Q: The target is a DUF6932 family protein from Micrococcales: MAGSELQSASAPSPLRLADDGELLVAGRHRATMQEVEDMFVLNAPYEADRRRIWSAFEVYESEVRRLLPGARLWLDGGFVTLKQWGAPKDVDVCIVATREEMAAVGAAAIRPLLTQTTSEGERIQPMSGLVDGFLTYSKPDPNAQTAYWAHQWSRVRDWQGNEDPARRKGYVEVMTA

The starting design is a 69-residue minibinder: LKGLKSVTVNVDGKEISVPVSNLLYQGLYDPKDDAEVYSFFLDDDPANLVFVTVTKDGKAIPVDLDDDN

Folding the sequences together gives this model.
């Protein structure tokens, strides 16, 4: 892989791929819904599978914005990569909001946005399995876990799940439309 | 969470029982071990989100995932 200049002065594009053409450069990329769709659906392998996931996420994002208008949405997982070895099955989403905003909405309205556990211990993901939903408080909340998510979503893993500790990747924060 | 109906967690010195159906999945803590992270709303209150790991025998151990920062 040839070395390249990180974050050179170029045309405005919030999403930048590393030299491998598959992973985002390290960091949190702030992007619009259209910018994510352009890179990770329209110009991505397995477009039909990705379209299905993205359509579900569009509904999901609308619901999050309705319930938690101050929340930020961070995206990760295979969906925000251009890896060729397999289609993504879902998109990983972390809802980042204040505890006050969460409390105002109430647990009954929030739980359907999150990956829950059945009484039998099985996982049930939002949007018929197309979204894997997570939650953390935003800083400066003392229980904000945003550094954990930033670290976990920067780690690079191969198709077998083995970490490459010499590499870091990016993930996405989706801006309001 | 195989075969468990609830987990036991110690919050502020008090042991409470949390139904498994109240746990929210939060991913793997480290892919090299089987430590999965869950959370729940204490007293069903979204202002009181608690993160835990869960042992095979149903003990939920509160964690601060940013503690090594």
């Amino acid at each position: 892989m040839a070395g390249s200049e990180l974050q050179s002065a170029s045309a405005p594009s919030p999403l930048r791929l590393a030299d491998d053409g598959e992973l985002l450069v390290a960091g949190r990329h702030r992007a619009t819904m259209q910018e994510v769709e352009d890179m990770f659906v329209l110009n991505a392998p397995y477009e039909a599978d990705r379209r299905r996931i993205w359509s579900a996420f569009e509904v999901y994002e609308s619901e999050v914005r309705r319930l938690l208008p101050g929340a930020r949405l961070w995206l990760d997982g295979g969906f925000v990569t251009l890896k060729q070895w397999g289609a993504p099955k879902d998109v990983d989403v972390c809802i980042v909001a204040t505890r006050e905003e969460m409390a105002a909405v109430g647990a009954a309205a929030i739980r359907p946005l999150l990956t829950q556990t059945t009484s039998e211990g099985e996982r049930i993901q939002p949007m018929s399995g197309l979204v894997d939903g997570f939650l953390t408080y935003s800083k400066p909340d003392p229980n904000a876990q945003t550094a954990y998510w930033a670290h976990q979503w920067s780690r690079v893993r191969d198709w077998q799940g083995n970490e490459d500790p010499a590499r870091r990747k990016g993930y996405v924060e989706v801006m309001t439309a | 969470l195989k075969g468990l109906k609830s987990v036991t967690v110690n919050v502020d010195g008090k042991e409470i029982s949390v139904p498994v159906s109240n746990l929210l999945y939060q991913g793997l803590y480290d892919p090299k071990d089987d430590a999965e992270v869950y959370s729940f709303f204490l007293d069903d209150d979204p202002a009181n989100l608690v993160f835990v790991t869960v042992t095979k025998d149903g003990k939920a151990i509160p964690v601060d995932l940013d503690d090594d920062n």

Where do they meet?

A: The site spans target helices around A107, R111 and Q145 to Q152, and strands carrying T117, R123 and F134 to Y137. Residues numbered 99 or higher are always the target's here, and lower ones the binder's. Structures and binding changes alike come from a model's assessment of each variant's interface, not from measurement.

Q: Call the best design so far the template. Are the swaps D30→E and D66→N deleterious to binding?

A: No, they are predicted to be neutral. E30 still touches R155 but loses the salt bridge and lies near the like-charged E163. N66 trades hydrogen bonds to the backbone of T146 through Y148 for one to A144. The binder's E36 also loses its salt bridge to R123, so these polar links seem dispensable. Without a gain, the template stays.

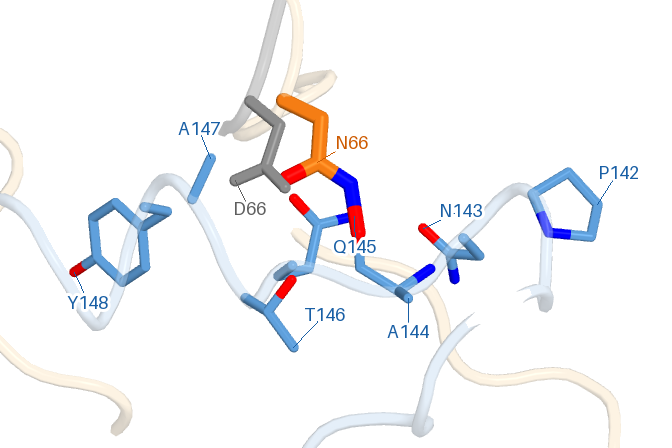
D66→N near target residues A144 to Y148, with the old side chain gray, the new one orange and the target's residues blue. Each close-up shows one of several predicted models, with close polar atoms joined by dashes; some don't hold up in repeat predictions, and the text doesn't count them.

Q: How do P46→A and N48→Y look for binding?

A: Poor; modelled binding deteriorates. The loop residue P46 nestles against M102, A103, G106, A107 and I110, whereas alanine misses A103 and I110. The binder's D44 also loses its salt bridge to R111. Position 48 keeps its backbone hydrogen bond to Y137, making the lost proline the likelier cause.

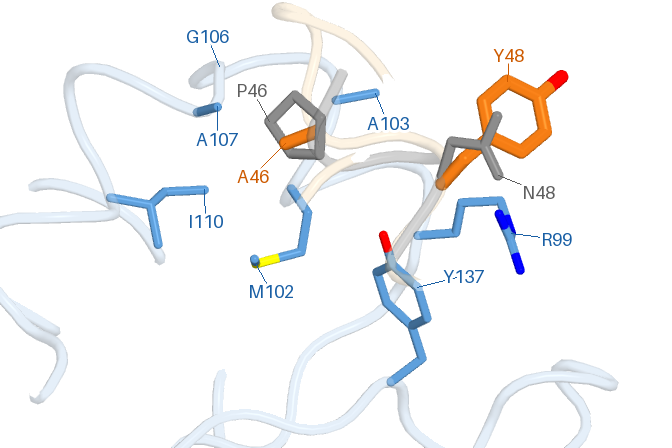
P46→A and N48→Y with target residues M102, A103, I110 and Y137.

Q: Do Q26→P and E36→L reduce the binder's affinity?

A: Yes, predicted affinity decreases. Q26 hydrogen-bonds to the L135 backbone and leans on W149; proline, which cannot donate a hydrogen bond, only grazes F134. L36 gives up the R123 salt bridge, and the binder's Y25 loses its R123 hydrogen bond and F134 contact. Proline may be distorting this loop.

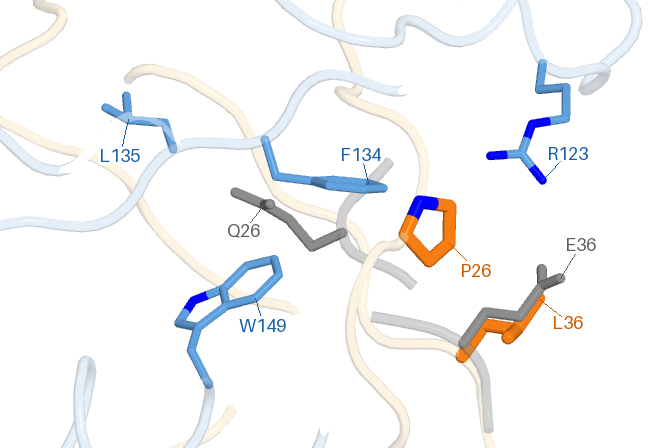
Q26→P and E36→L with target residues R123, F134, L135 and W149.

Q: Are L28→H and Y29→R deleterious?

A: No, the computed effect is neutral. Both loop positions lose backbone hydrogen bonds to Q152, and arginine abandons the tyrosine's contact with Y148. These contacts appear to contribute little.

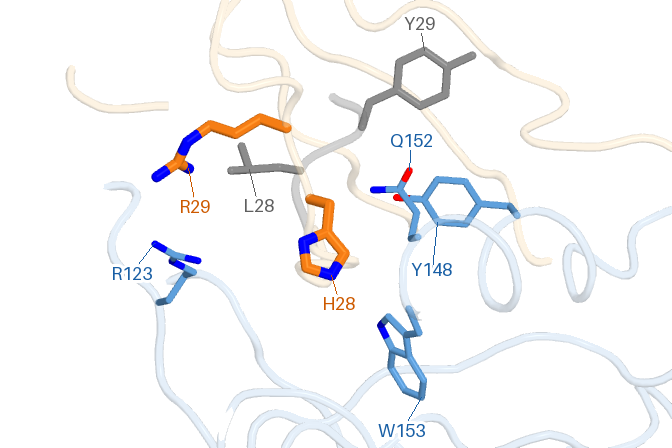
L28→H and Y29→R with target residues Y148, Q152 and W153.

Q: How does a round with L24→I and E36→M look?

A: Unremarkable, with predicted binding about the same. Isoleucine rests against L114 as leucine does, preserving a hydrophobic contact. Methionine cannot form the R123 salt bridge, again suggesting that the binder can spare it.

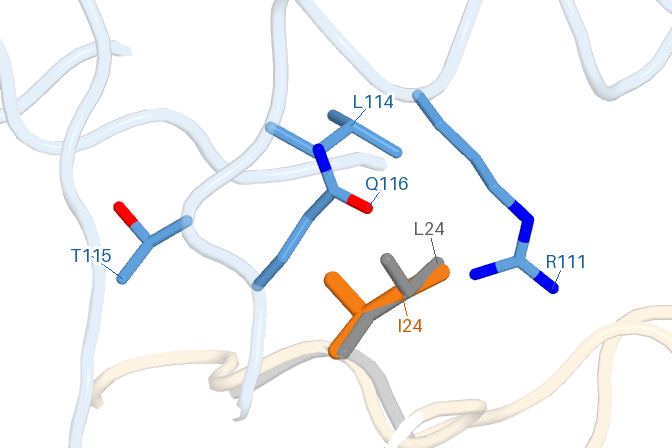
L24→I with target residues R111, L114 and Q116.

Q: Do N48→Q and L49→I reduce affinity?

A: No, it seems steady in the model. The hydrogen bonds to Y137 and N143 use the binder's backbone and survive both conservative swaps. On its strand, I49 loses touch with L135 but still lies against Y137.

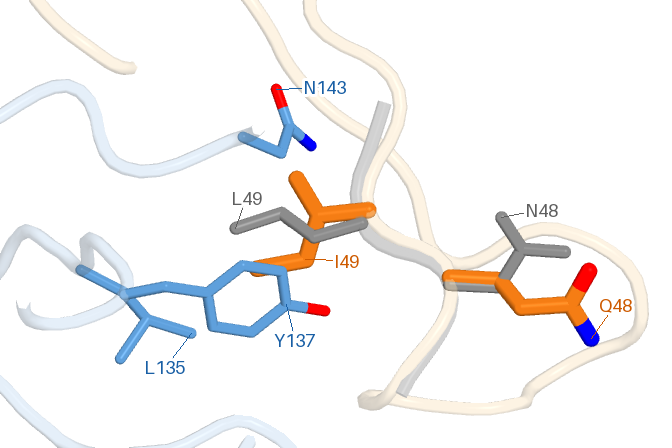
N48→Q and L49→I with target residues L135, Y137 and N143.

Q: Are L28→I and F41→L deleterious to binding?

A: Yes, they are predicted to be. F41 reaches from a strand to A107, R111 and L135, while the smaller leucine only brushes A107 and R111. The binder's Q26 also loses its bond to L135. I28 gains contact with Y148, W149 and Q152, but that apparently cannot make up for the missing ring.

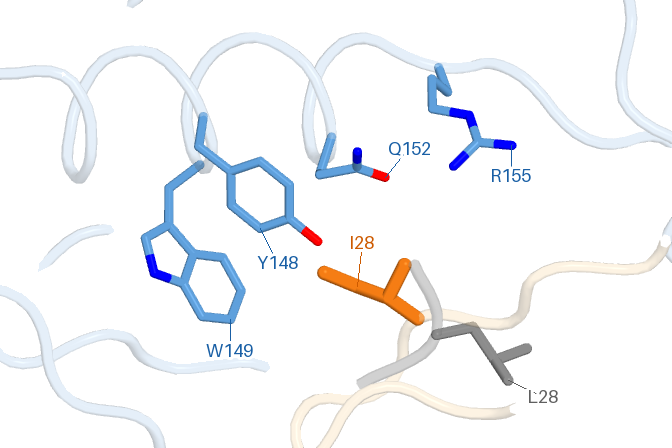
L28→I with target residues Y148, W149 and Q152.

Q: How do L4→R and P46→S look?

A: Poor; binding is expected to weaken. Position 4 hardly reaches S119 with either side chain. Small, polar serine loses proline's snug fit against the target helix and its backbone bond to Y137. Together with the alanine round, this suggests that the patch prefers proline's nonpolar ring.

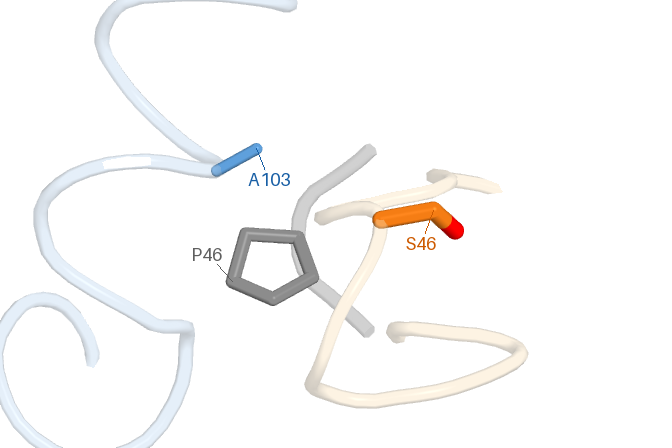
P46→S near target residue A103, with the old binder laid onto the new pose.

Q: Do S21→D and N22→E reduce affinity?

A: No, computed affinity holds steady. D21 settles against T118 and S119, which serine only skims, while E22 loses the backbone hydrogen bond to R111. Neither new acid forms a salt bridge with that arginine.

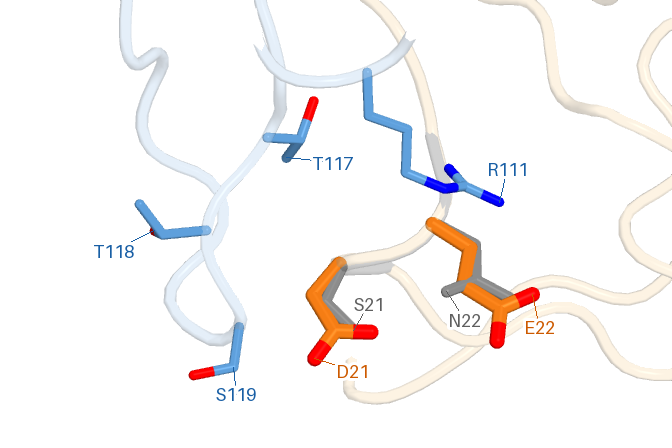
S21→D and N22→E with target residues R111, T118 and S119.

Q: Are L24→I and Y29→N deleterious?

A: Yes, according to the prediction. I24 keeps its L114 contact, while N29 leaves Y148 but makes backbone hydrogen bonds to Q152 and R155. Earlier rounds tolerate both I24 and the loss of Y29, so the contacts don't explain this decline.

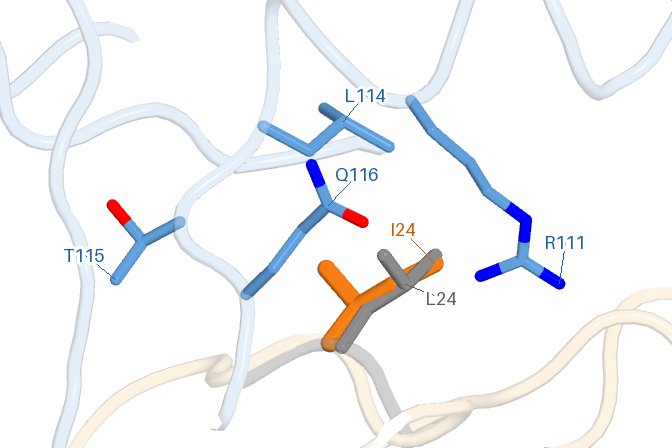
L24→I with target residues L114, T115 and Q116.

Q: How do L1→I and L23→R look for binding?

A: Very poor; modelled binding deteriorates sharply. The backbone of L23 hydrogen-bonds to T117 on a target strand, but arginine makes no lasting contact, and the binder's V20 and Y25 lose contacts too. Although I1 now leans on T117, the loop seems to be loosened from that strand.

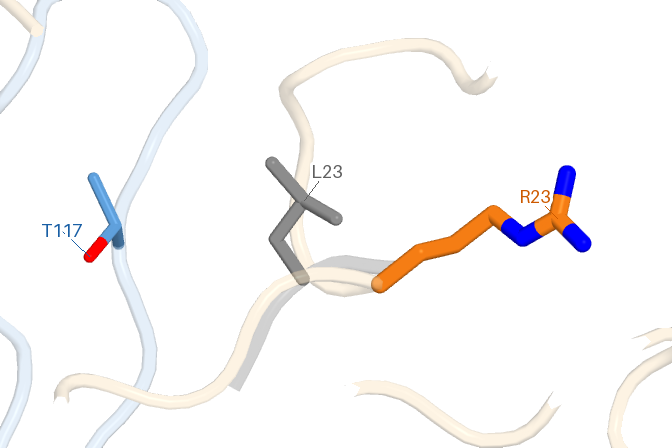
L23→R with target residue T117.

Q: Do S21→H and Y25→D reduce affinity?

A: No, predicted affinity is about level. H21 meets S119. D25 loses the tyrosine's packing against T115 and F134, yet keeps the backbone bond to T115 and forms a salt bridge with R123 as E36 loses its own. Charge pairing may compensate for the ring.

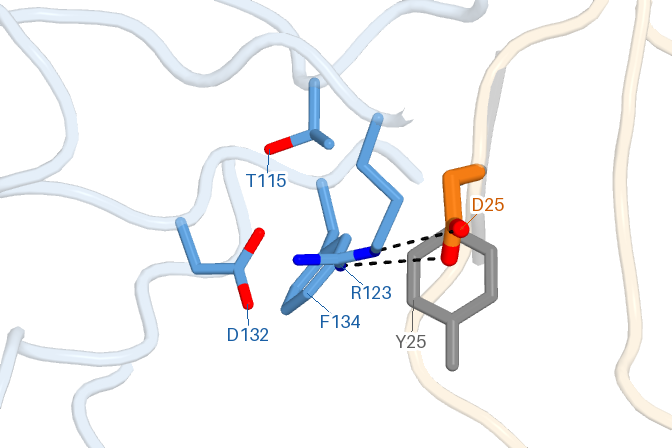
Y25→D with target residues T115, R123 and F134.

Q: Are Y25→H and L49→Y deleterious?

A: Yes, severely so in the model. Unlike aspartate, H25 loses the backbone bond to T115. The bulkier Y49 bonds to R99 and L135 instead of Y137 and N143. The binder shifts, and L23 loses its bonds to T117. Disturbing both backbone attachments plausibly explains the drop, though neither swap can be singled out.

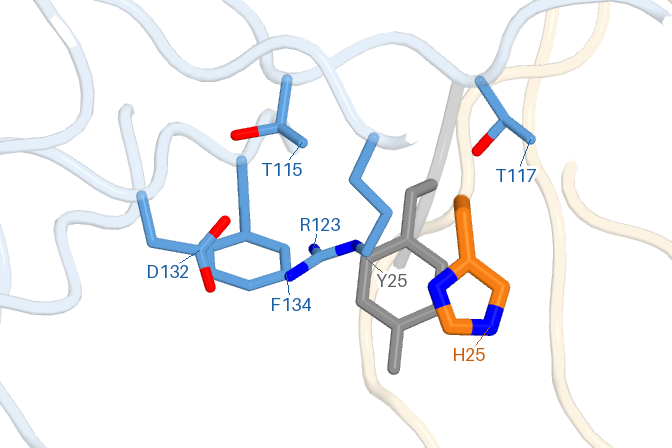
Y25→H with target residues T115, T117, R123 and F134.

Q: How do F41→V and L65→H look?

A: Very poor; predicted binding falls steeply. The model cannot place this binder reliably, so its new contacts are unknown. In the template, F41 covers A107, R111 and L135, and L65 lies against Q145 and Y148. A shorter side chain at 41 and a more polar one at 65 could weaken both patches.

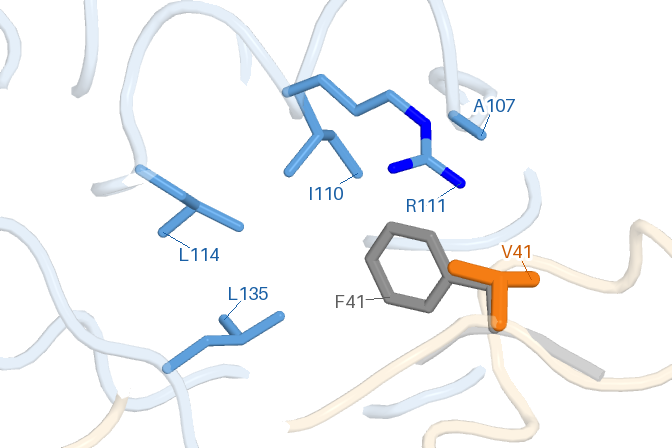
F41→V near target residues A107, R111 and L135, with the variant laid onto the template's pose.

Q: Do L1→S and D45→W reduce affinity?

A: Yes, expected affinity drops greatly, and no dependable arrangement of the complex emerges. In the template, L1 only grazes T117 and G121, and D45 only grazes A103, so lost contacts offer little explanation. A bulky tryptophan might disrupt the loop carrying P46.

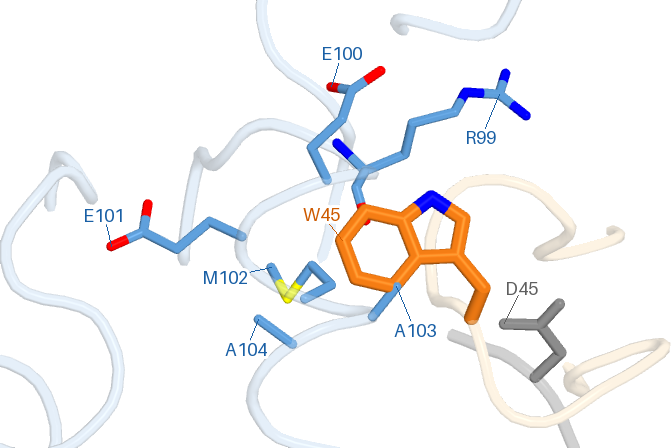
D45→W near target residues R99 to A104, with the variant laid onto the template's pose.

Q: Are V20→S and F51→Y deleterious?

A: No, they are predicted to be advantageous, and this variant replaces the starting design as the template. On its strand, Y51 keeps the Q145 contact and adds a hydrogen bond from its hydroxyl to the L135 backbone. S20 touches T117 more lightly than valine does, while the binder's K2 meets E122 and G3 forms a backbone bond with E120. Either swap could be responsible.

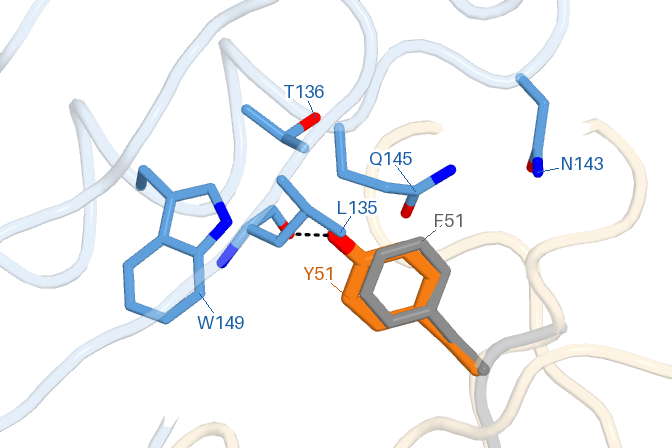
F51→Y with target residues L135, Q145 and W149.

Q: How do L24→F and Y51→F look on that template?

A: Promising: modelled binding improves, and both swaps enter the template. F24 extends beyond L114 to R111 and Q116, its broad ring covering more surface, and S20 gains a backbone bond to T117. Restoring F51 removes the hydroxyl's bond to L135, which therefore seems inessential.

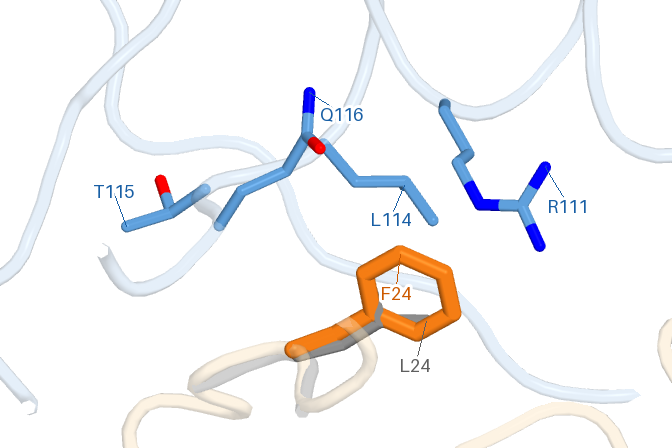
L24→F with target residues R111, L114 and Q116.

Q: Do F24→M and F51→E reduce affinity?

A: Yes, computed affinity decreases, so the template stands. M24 retains only the L114 contact, and charged E51 scarcely reaches Q145, where the ring rests in the template. The binder's L49 also loses its L135 contact and N143 bond. The loss of either ring could contribute.

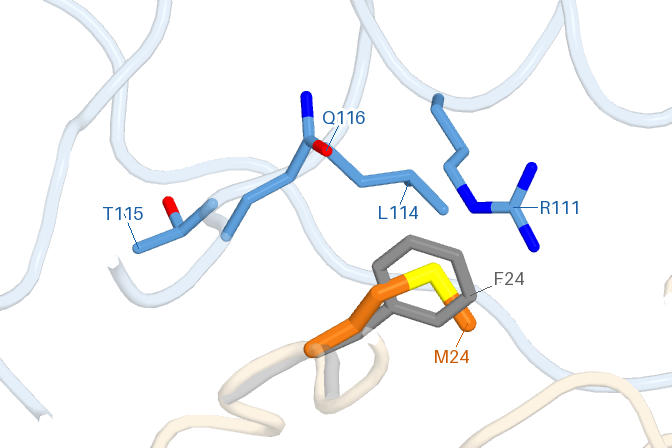
F24→M with target residues R111, L114 and Q116.

Q: Which design is best overall?

A: The one carrying V20→S and L24→F, which has a confidently modelled interface and is predicted to bind far better than the start: LKGLKSVTVNVDGKEISVPSSNLFYQGLYDPKDDAEVYSFFLDDDPANLVFVTVTKDGKAIPVDLDDDN

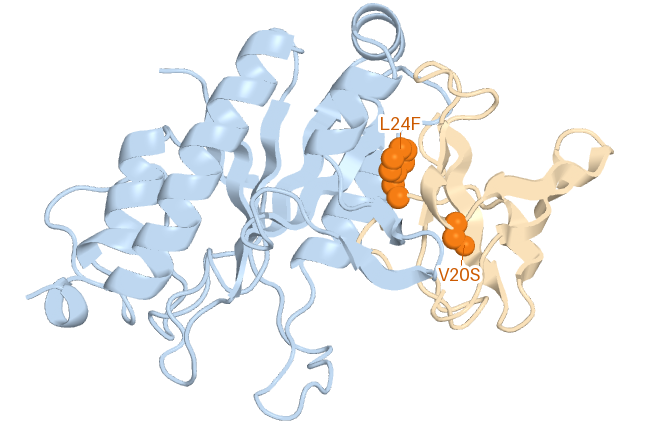
The final complex, with the target pale blue, the binder pale orange and the changed side chains, S20 and F24, as orange spheres.

Q: So what does this target want from a binder?

A: The predictions favor a loop whose backbone pairs with T117 and T115 through binder positions 23 and 25. That means leucine at 23 and tyrosine at 25, though aspartate is tolerated there beside R123. They also favor serine at 20 together with phenylalanine at 24, spread across R111, L114 and Q116.

Elsewhere they prefer nonpolar side chains: F41 and P46 against the helix around A107, leucine or isoleucine at 49 with its backbone bonded to Y137 and N143, and an aromatic ring at 51 against Q145. The salt bridges from 30 and 36 seem optional.

Since the swaps come in pairs, individual blame is an inference, but the predictions argue against shrinking 41 or 46, and against arginine at 23, proline at 26, tryptophan at 45, glutamate at 51, or histidine at 25 combined with tyrosine at 49.